# Designing a minibinder against a putative PTS system IIA component

The target is a putative PTS system IIA component from Gammaproteobacteria.

Target sequence: MLGWVISCHDDRAQEMLEGLEKKYGPLAQCRAVNFWRGLSVNMLSRMMCDALHATDSGEGVIFLTDISGAAPYRVASLMSHKHSQCEVISVSAIH

Starting binder: SSLPLVLAVLAMRGLPFGDEEAFSRLVPGLSRRDLIRYLRRLAASPSPEEVDRVIARARRAAERRERRRR

The predicted pose of the binder on its target:
Amino acid sequence: MLGWVISCHDDRAQEMLEGLEKKYGPLAQCRAVNFWRGLSVNMLSRMMCDALHATDSGEGVIFLTDISGAAPYRVASLMSHKHSQCEVISVSAIH
Amino acid sequence: SSLPLVLAVLAMRGLPFGDEEAFSRLVPGLSRRDLIRYLRRLAASPSPEEVDRVIARARRAAERRERRRR
């Protein structure tokens, strides 16, 4: 089963995931990782790594980020290079 | 099932969910490779017209795979 990690600025990722779970029920293969103001990139990396391991069942993980080139995208890109079958999709039209 | 994640990409684009049921019927017919390919195109699409074209291509791909299974 393919794993999914949504990482956006502030609460956006968690709000999106909560909305999806209200509509479709619990999503065991999906985690939200919020990038709050004041969060260090090192802490973001730890949270992303934990989410990757919580969602990867051996078929890899897809990262969804809200802004290309920002810390969530950069951290997810680094992890996708270090872990097979992982990919990053940046949704740049979120404004 | 990958349906909720496809909807998450569309929501992140700010696109309306008006026909989510029709789109959800495409997802089970797509391979992992095709799903990722079409998600990337949806995320990168600059206009509703490109989104419509991507969905039409995904529909044709799903229909071809469905026929092979019958």

All structures and binding changes here are computational predictions, not measurements.

## The first and third helices against the target's strands

Would Leu5Lys, Arg13Ser and Arg40Met disrupt binding? In the starting binder, Leu5 rests on target Trp4 and Arg13 on target Val91, while Arg40 reaches the target's Glu87 through a salt bridge, Val88 through a backbone hydrogen bond and Ile89 through packing.

Yes, predicted binding falls sharply, and the starting design remains the running best. The variant cannot be placed reliably on the target. Losing the salt bridge and putting charge at a hydrophobic contact are both plausible causes.

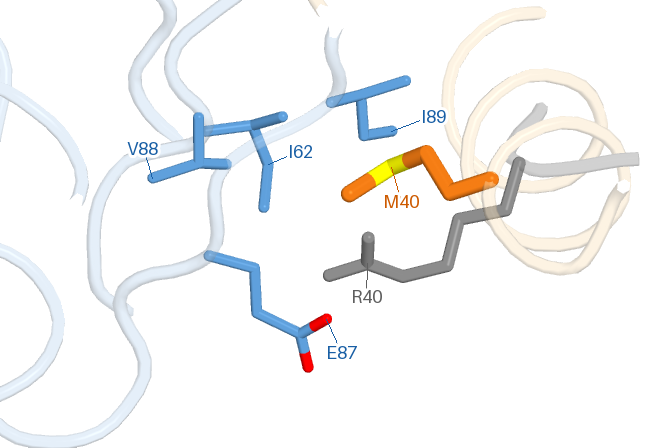
Arg40Met, overlaid on the earlier pose near target Glu87, Val88 and Ile89, with the old side chain gray, the new one orange and target residues blue. In every panel, a dashed line is a polar contact in that particular model; some don't hold up in repeat predictions, and the text doesn't count them.

Is a variant with Ser2Asp, Leu5Phe and Arg13Lys going to bind worse? Binder Ser2 only grazes target Trp4, which Leu5 leans against, and Arg13 lies on target Val91.

No, it is predicted to bind far better and becomes the running best. Asp2 hydrogen-bonds to target Trp4 and Gln29, and Phe5 spreads across target Trp4, Gln29 and Cys30. Lys13 contacts the target's Val91 and Ile94 and hydrogen-bonds to its backbone at Ser92 and Ile94. Both ends of the first helix seem better anchored, though no single substitution can take the credit.

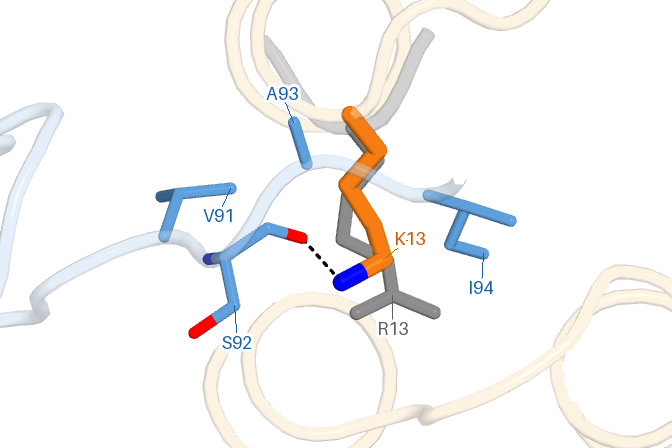
Arg13Lys beside target Val91, Ser92 and Ile94.

In which direction do Asp2Leu, Phe5Leu and Ile36Asn push binding? Binder Asp2 and Phe5 engage target Trp4 and Gln29, while Ile36 sits against target Ile62 and Glu87.

Steeply downward in the prediction, so the running best stands. No dependable pose emerges, but removing hydrogen-bonding groups, an aromatic ring and a hydrophobic contact could each contribute.

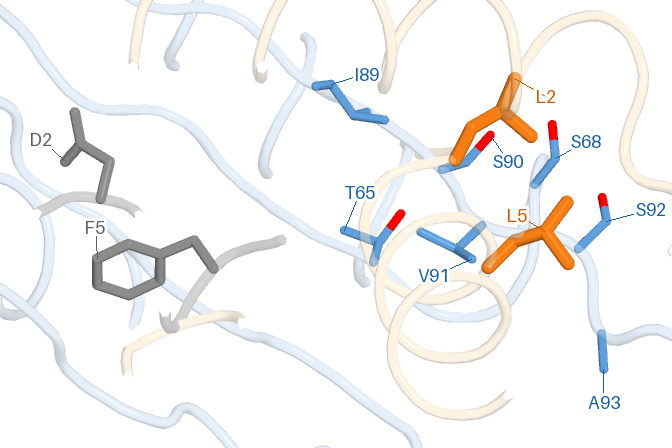
Phe5Leu and Asp2Leu overlaid on the earlier pose, with target Thr65, Ser68 and Ile89 through Ala93 drawn.

Do Phe5Leu, Leu39Val and Pro46Gly make a better or a worse binder? Phe5 covers target Trp4, Gln29 and Cys30, Leu39 meets target Trp4 and Ile89, and Pro46, in a loop, brushes target Ile94.

A much worse one, as modelled, and it is dropped. Leu5 contacts target Trp4 and Leu64, Val39 scarcely reaches target Ile89, and Gly46 stays peripheral. Binder Asp2 also loses its hydrogen bonds. The smaller side chains probably leave target Trp4 less well enclosed.

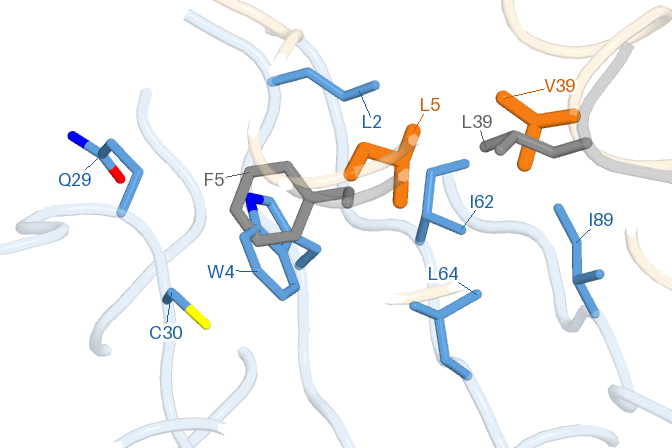
Phe5Leu and Leu39Val among target Trp4, Gln29, Leu64 and Ile89.

Would Ala43Trp disrupt binding? Ala43, on the binder's third helix, nestles against target Val91 and shares a main-chain hydrogen bond with target Ser92.

Yes, computed binding suffers badly, so alanine stays. Trp43 contacts target Ile89 through Val91 and bonds to the backbone of target Ser90, but binder Val9 and Lys13 come away from target Val91. The bulky ring may wedge apart a close fit.

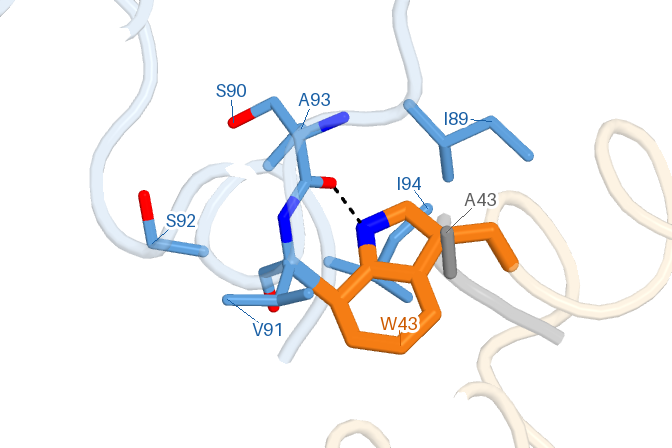
Ala43Trp beside target Ile89 through Ile94.

## The second helix and the loops

Is the Phe23Leu variant going to bind worse? Phe23, on the binder's second helix, has no lasting contact with the target.

No, it is predicted to bind better, and the substitution joins the running best. Leu23 makes no lasting contact either. Elsewhere, binder Leu15 gains target Ile94, while some contacts lapse, including the bond from binder Asp2 to target Gln29. Altered packing within the binder is possible, but the contacts do not settle the cause.

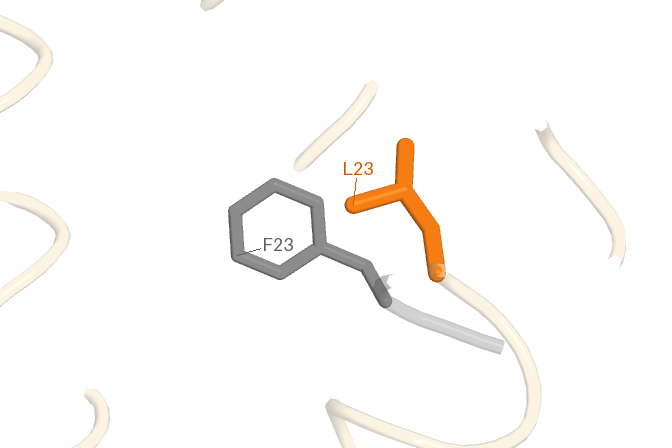
Phe23Leu, with no target residue near enough to draw.

Which way do Lys13Ser, Leu15Phe and Pro48Leu move binding? All three original binder residues touch target Ile94, and Lys13 also bonds to the target's backbone there.

Far downward, by prediction, and none is kept. With no trustworthy pose, disturbance of the cluster around target Ile94 is only a reasonable guess.

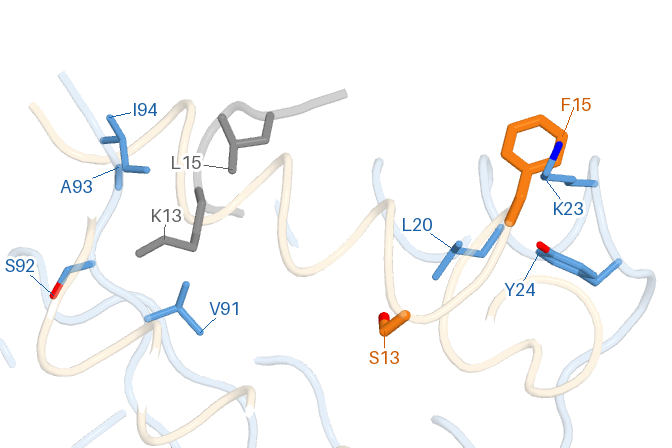
Lys13Ser and Leu15Phe overlaid on the earlier pose, with target Lys23, Tyr24 and Val91 through Ile94.

Does Glu20Trp give a better or a worse binder? Glu20, on the binder's second helix, forms a salt bridge with target Lys23.

A far worse one is predicted, so glutamate remains. Trp20 lies against target Tyr24, but the salt bridge is gone, as is the bond between binder Ala43 and target Ser92. Aromatic contact apparently cannot replace the charge pairing.

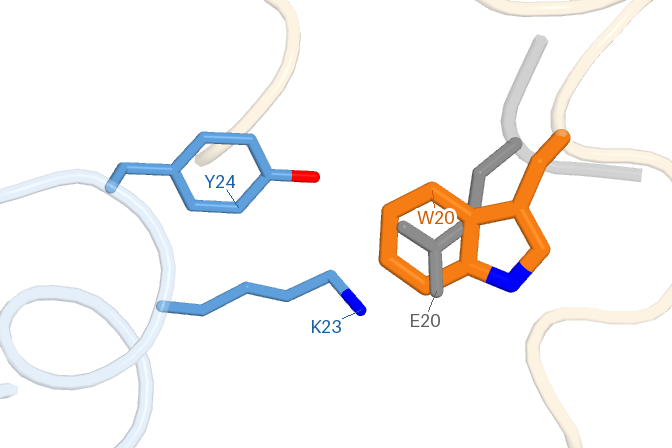
Glu20Trp beside target Lys23 and Tyr24.

Would Ser47Met disrupt binding? Ser47 sits in a binder loop and only skims target Ile94.

No, predicted binding looks about the same, and the running best keeps serine. Met47 merely brushes target Ile94 and His95, probably burying too little surface to matter.

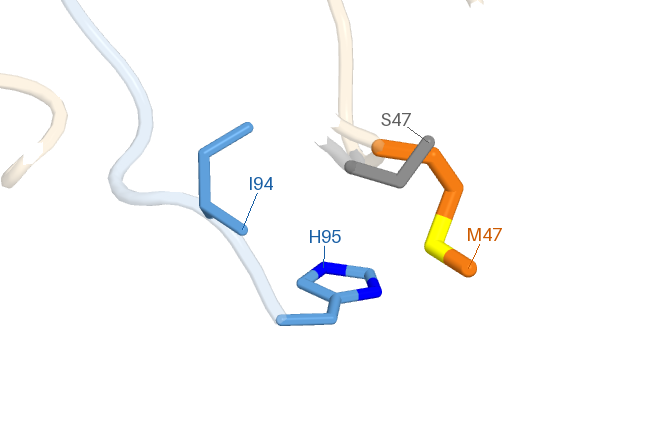
Ser47Met near target Ile94 and His95.

## Around the target's Trp4, Met16 and C-terminal stretch

Will a variant with Phe5Leu, Leu15Phe and Ser45Ala bind worse? Binder Phe5 now spans target Trp4, Leu27, Gln29 and Cys30. Leu15 rests on target Ile94, and Ser45 grazes target Ser92 and Ile94.

Yes, it is expected to bind worse and is set aside. Leu5 reaches only target Trp4 and Leu64, Phe15 has no stable partner, and Ala45 remains marginal. Binder Asp2 also releases target Trp4. Poorer fit at either position 5 or 15 could be responsible.

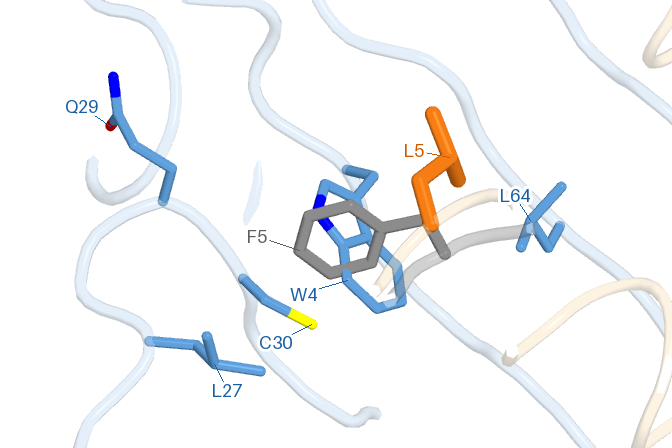
Phe5Leu among target Trp4, Leu27, Gln29, Cys30 and Leu64.

In which direction do Phe5Val, Met12Gln and Ser45Glu push binding? Binder Phe5 covers the patch around target Trp4, Met12 reaches target Met16, Leu64, Thr65, Asp66 and Val91, and Ser45 lies at the rim.

Strongly downward in the model, leaving the running best unchanged. Val5 keeps only target Trp4, Gln12 keeps only target Met16, and Glu45 finds no steady partner. Valine is probably too short and glutamine too polar for their sites, though the effects cannot be separated.

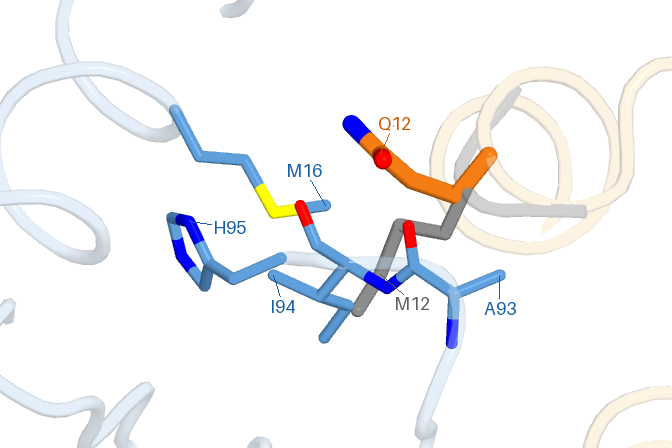
Met12Gln, with the old binder overlaid on the new pose and target Met16, Ala93, Ile94 and His95 drawn.

Is the binder better or worse with Leu15Lys? Its Leu15, in the loop after the first helix, leans on target Ile94.

Predicted binding is worse, so leucine stays. Lys15 makes no sustained contact, and binder Met12 loses target Leu64. A charged side chain likely prefers water to the nonpolar isoleucine.

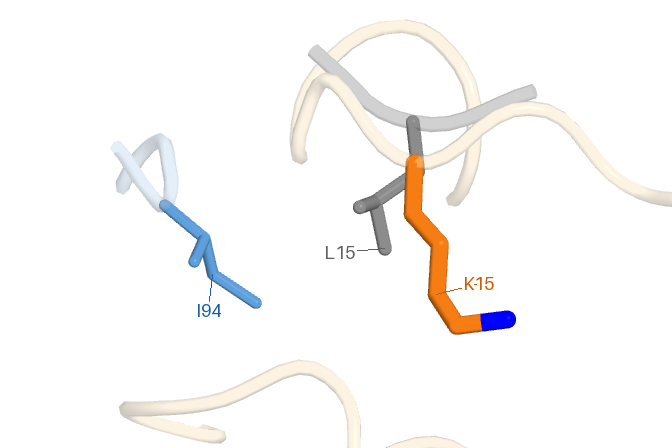
Leu15Lys beside target Ile94.

Would Arg40Asp disrupt binding? Binder Arg40 pairs with target Glu87, bonds to the backbone of target Val88 and lies along target Ile89.

Yes, severely in the prediction, and arginine is retained. Asp40 hardly reaches target Ile89 and makes neither polar interaction. The site appears to need arginine's length and positive charge, consistent with the earlier variant containing Arg40Met.

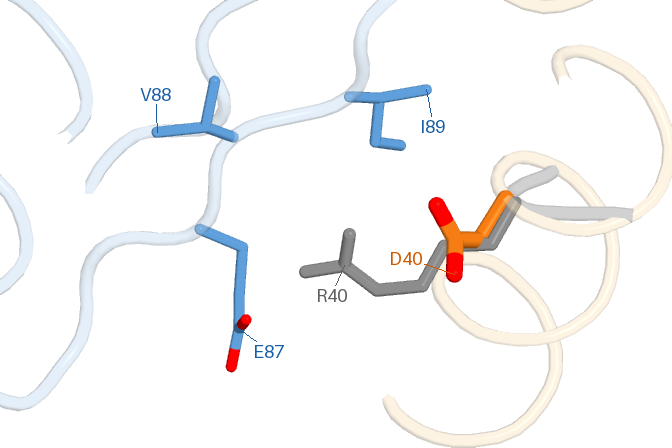
Arg40Asp beside target Glu87, Val88 and Ile89.

## The first helix beside the target's Tyr24

Is the Pro4Glu variant going to bind worse? Pro4, near the start of the binder's first helix, sits against target Tyr24 and Leu27.

Yes, much worse as computed, so proline stays. Glu4 touches the same residues, but binder Asp2 loses target Trp4 and binder Ala8 loses target Met16. Proline's rigid, nonpolar ring may help seat the whole helix.

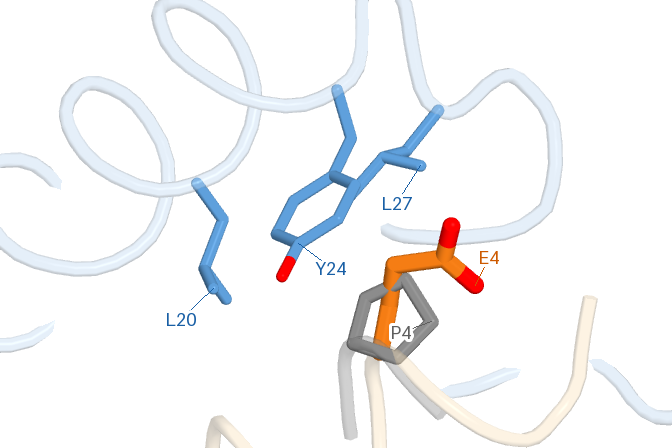
Pro4Glu near target Leu20, Tyr24 and Leu27.

Where does Leu7Lys take binding? Binder Leu7 presses against the ring of target Tyr24.

Downward, according to the model, and leucine is kept. Lys7 gives up that contact and sits near target Lys23, where the positive charges probably repel.

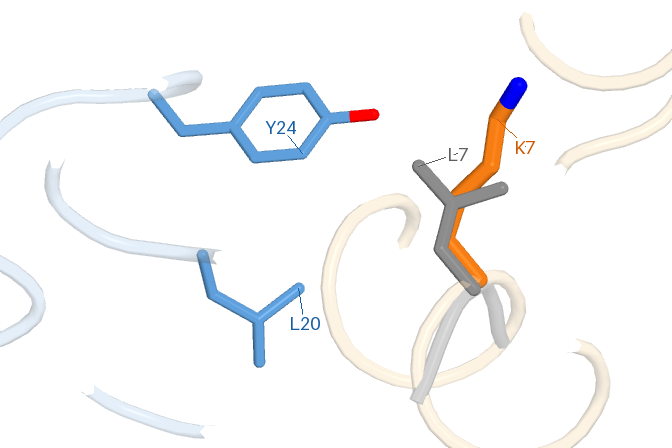
Leu7Lys near target Leu20 and Tyr24.

Do Asp2Asn, Phe5Leu and Leu7Val yield a better or a worse binder? Asp2 hydrogen-bonds to target Trp4, Phe5 covers that residue and its neighbours, and Leu7 meets target Tyr24.

A worse one, by prediction, so the running best holds. Asn2 only grazes target Leu2 and Gln29, Leu5 contacts target Trp4 and Leu64, and Val7 keeps target Tyr24. The lost hydrogen bond and reduced coverage are likely contributors.

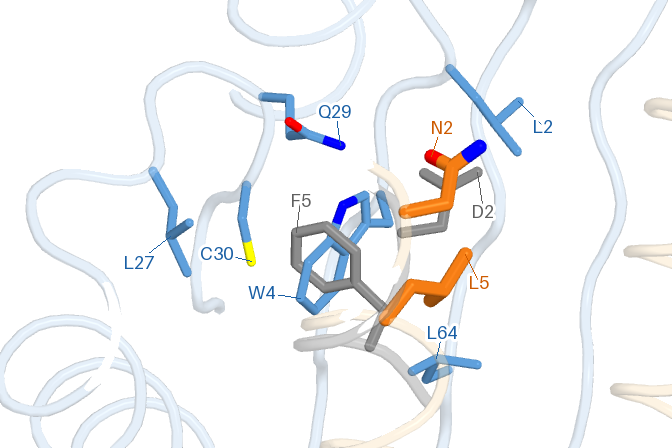
Phe5Leu and Asp2Asn among target Leu2, Trp4, Gln29 and Leu64.

Would Pro4Gln, Phe5Tyr and Leu7Val disrupt binding? Binder Pro4 touches target Tyr24 and Leu27, Phe5 spans target Trp4, Leu27, Gln29 and Cys30, and Leu7 adjoins target Tyr24.

Yes, modelled binding drops greatly, and the variant is discarded. Gln4 and Val7 keep their predecessors' partners, but Tyr5 retains only target Trp4, and binder Asp2 and Ala8 lose contacts. The added hydroxyl may fit poorly, although Pro4Glu alone causes the same distant losses, so removing proline could suffice.

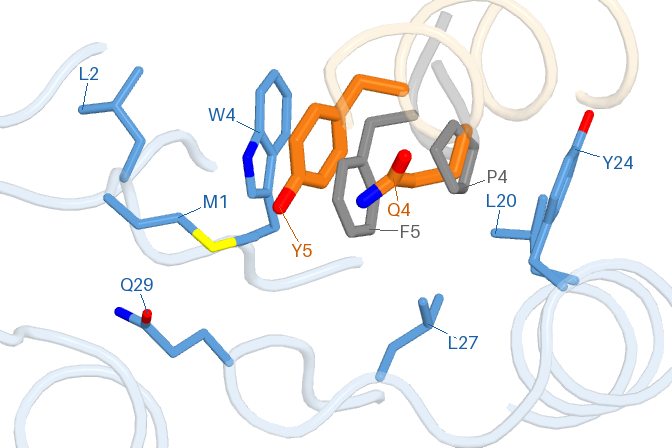
Phe5Tyr and Pro4Gln among target Trp4, Tyr24, Leu27 and Gln29.

## The whole interface

The best design carries Ser2Asp, Leu5Phe, Arg13Lys and Phe23Leu. Its interface is confidently modelled, and it is predicted to bind far better than the start.

Final binder: SDLPFVLAVLAMKGLPFGDEEALSRLVPGLSRRDLIRYLRRLAASPSPEEVDRVIARARRAAERRERRRR

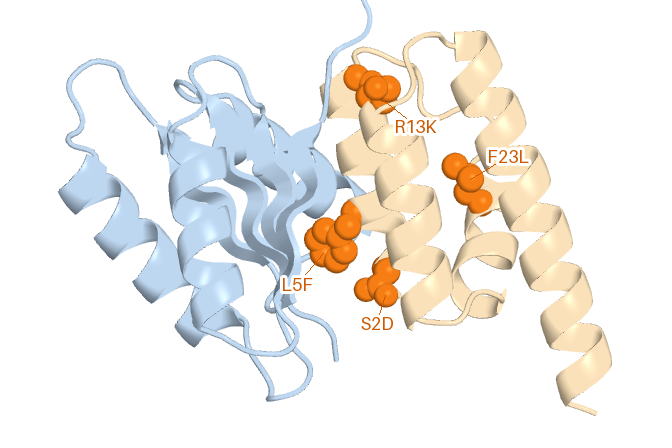
The final complex, with the target pale blue, the binder pale orange and side chains that differ from the start as orange spheres.

The predictions favor a closely seated first helix. Binder Pro4 and Leu7 supply nonpolar surfaces for target Tyr24. Binder Asp2 offers a hydrogen-bond acceptor and Phe5 an aromatic ring to target Trp4, Met12 reaches between target Met16 and Val91, and Lys13 holds the target's tail, though these four are tested only in combinations.

Elsewhere on the binder, they favor complementary charges, with Glu20 facing target Lys23 and Arg40 facing target Glu87. They also favor aliphatic Leu15 by target Ile94, small Ala43 by target Val91 and Leu23 away from the interface. Hydrophobic Ile36 and Leu39 appear to suit the target's strands.

The changes they disfavor are charge at nonpolar contacts, broken salt bridges, great bulk at binder position 43 and, less certainly, smaller side chains around target Trp4.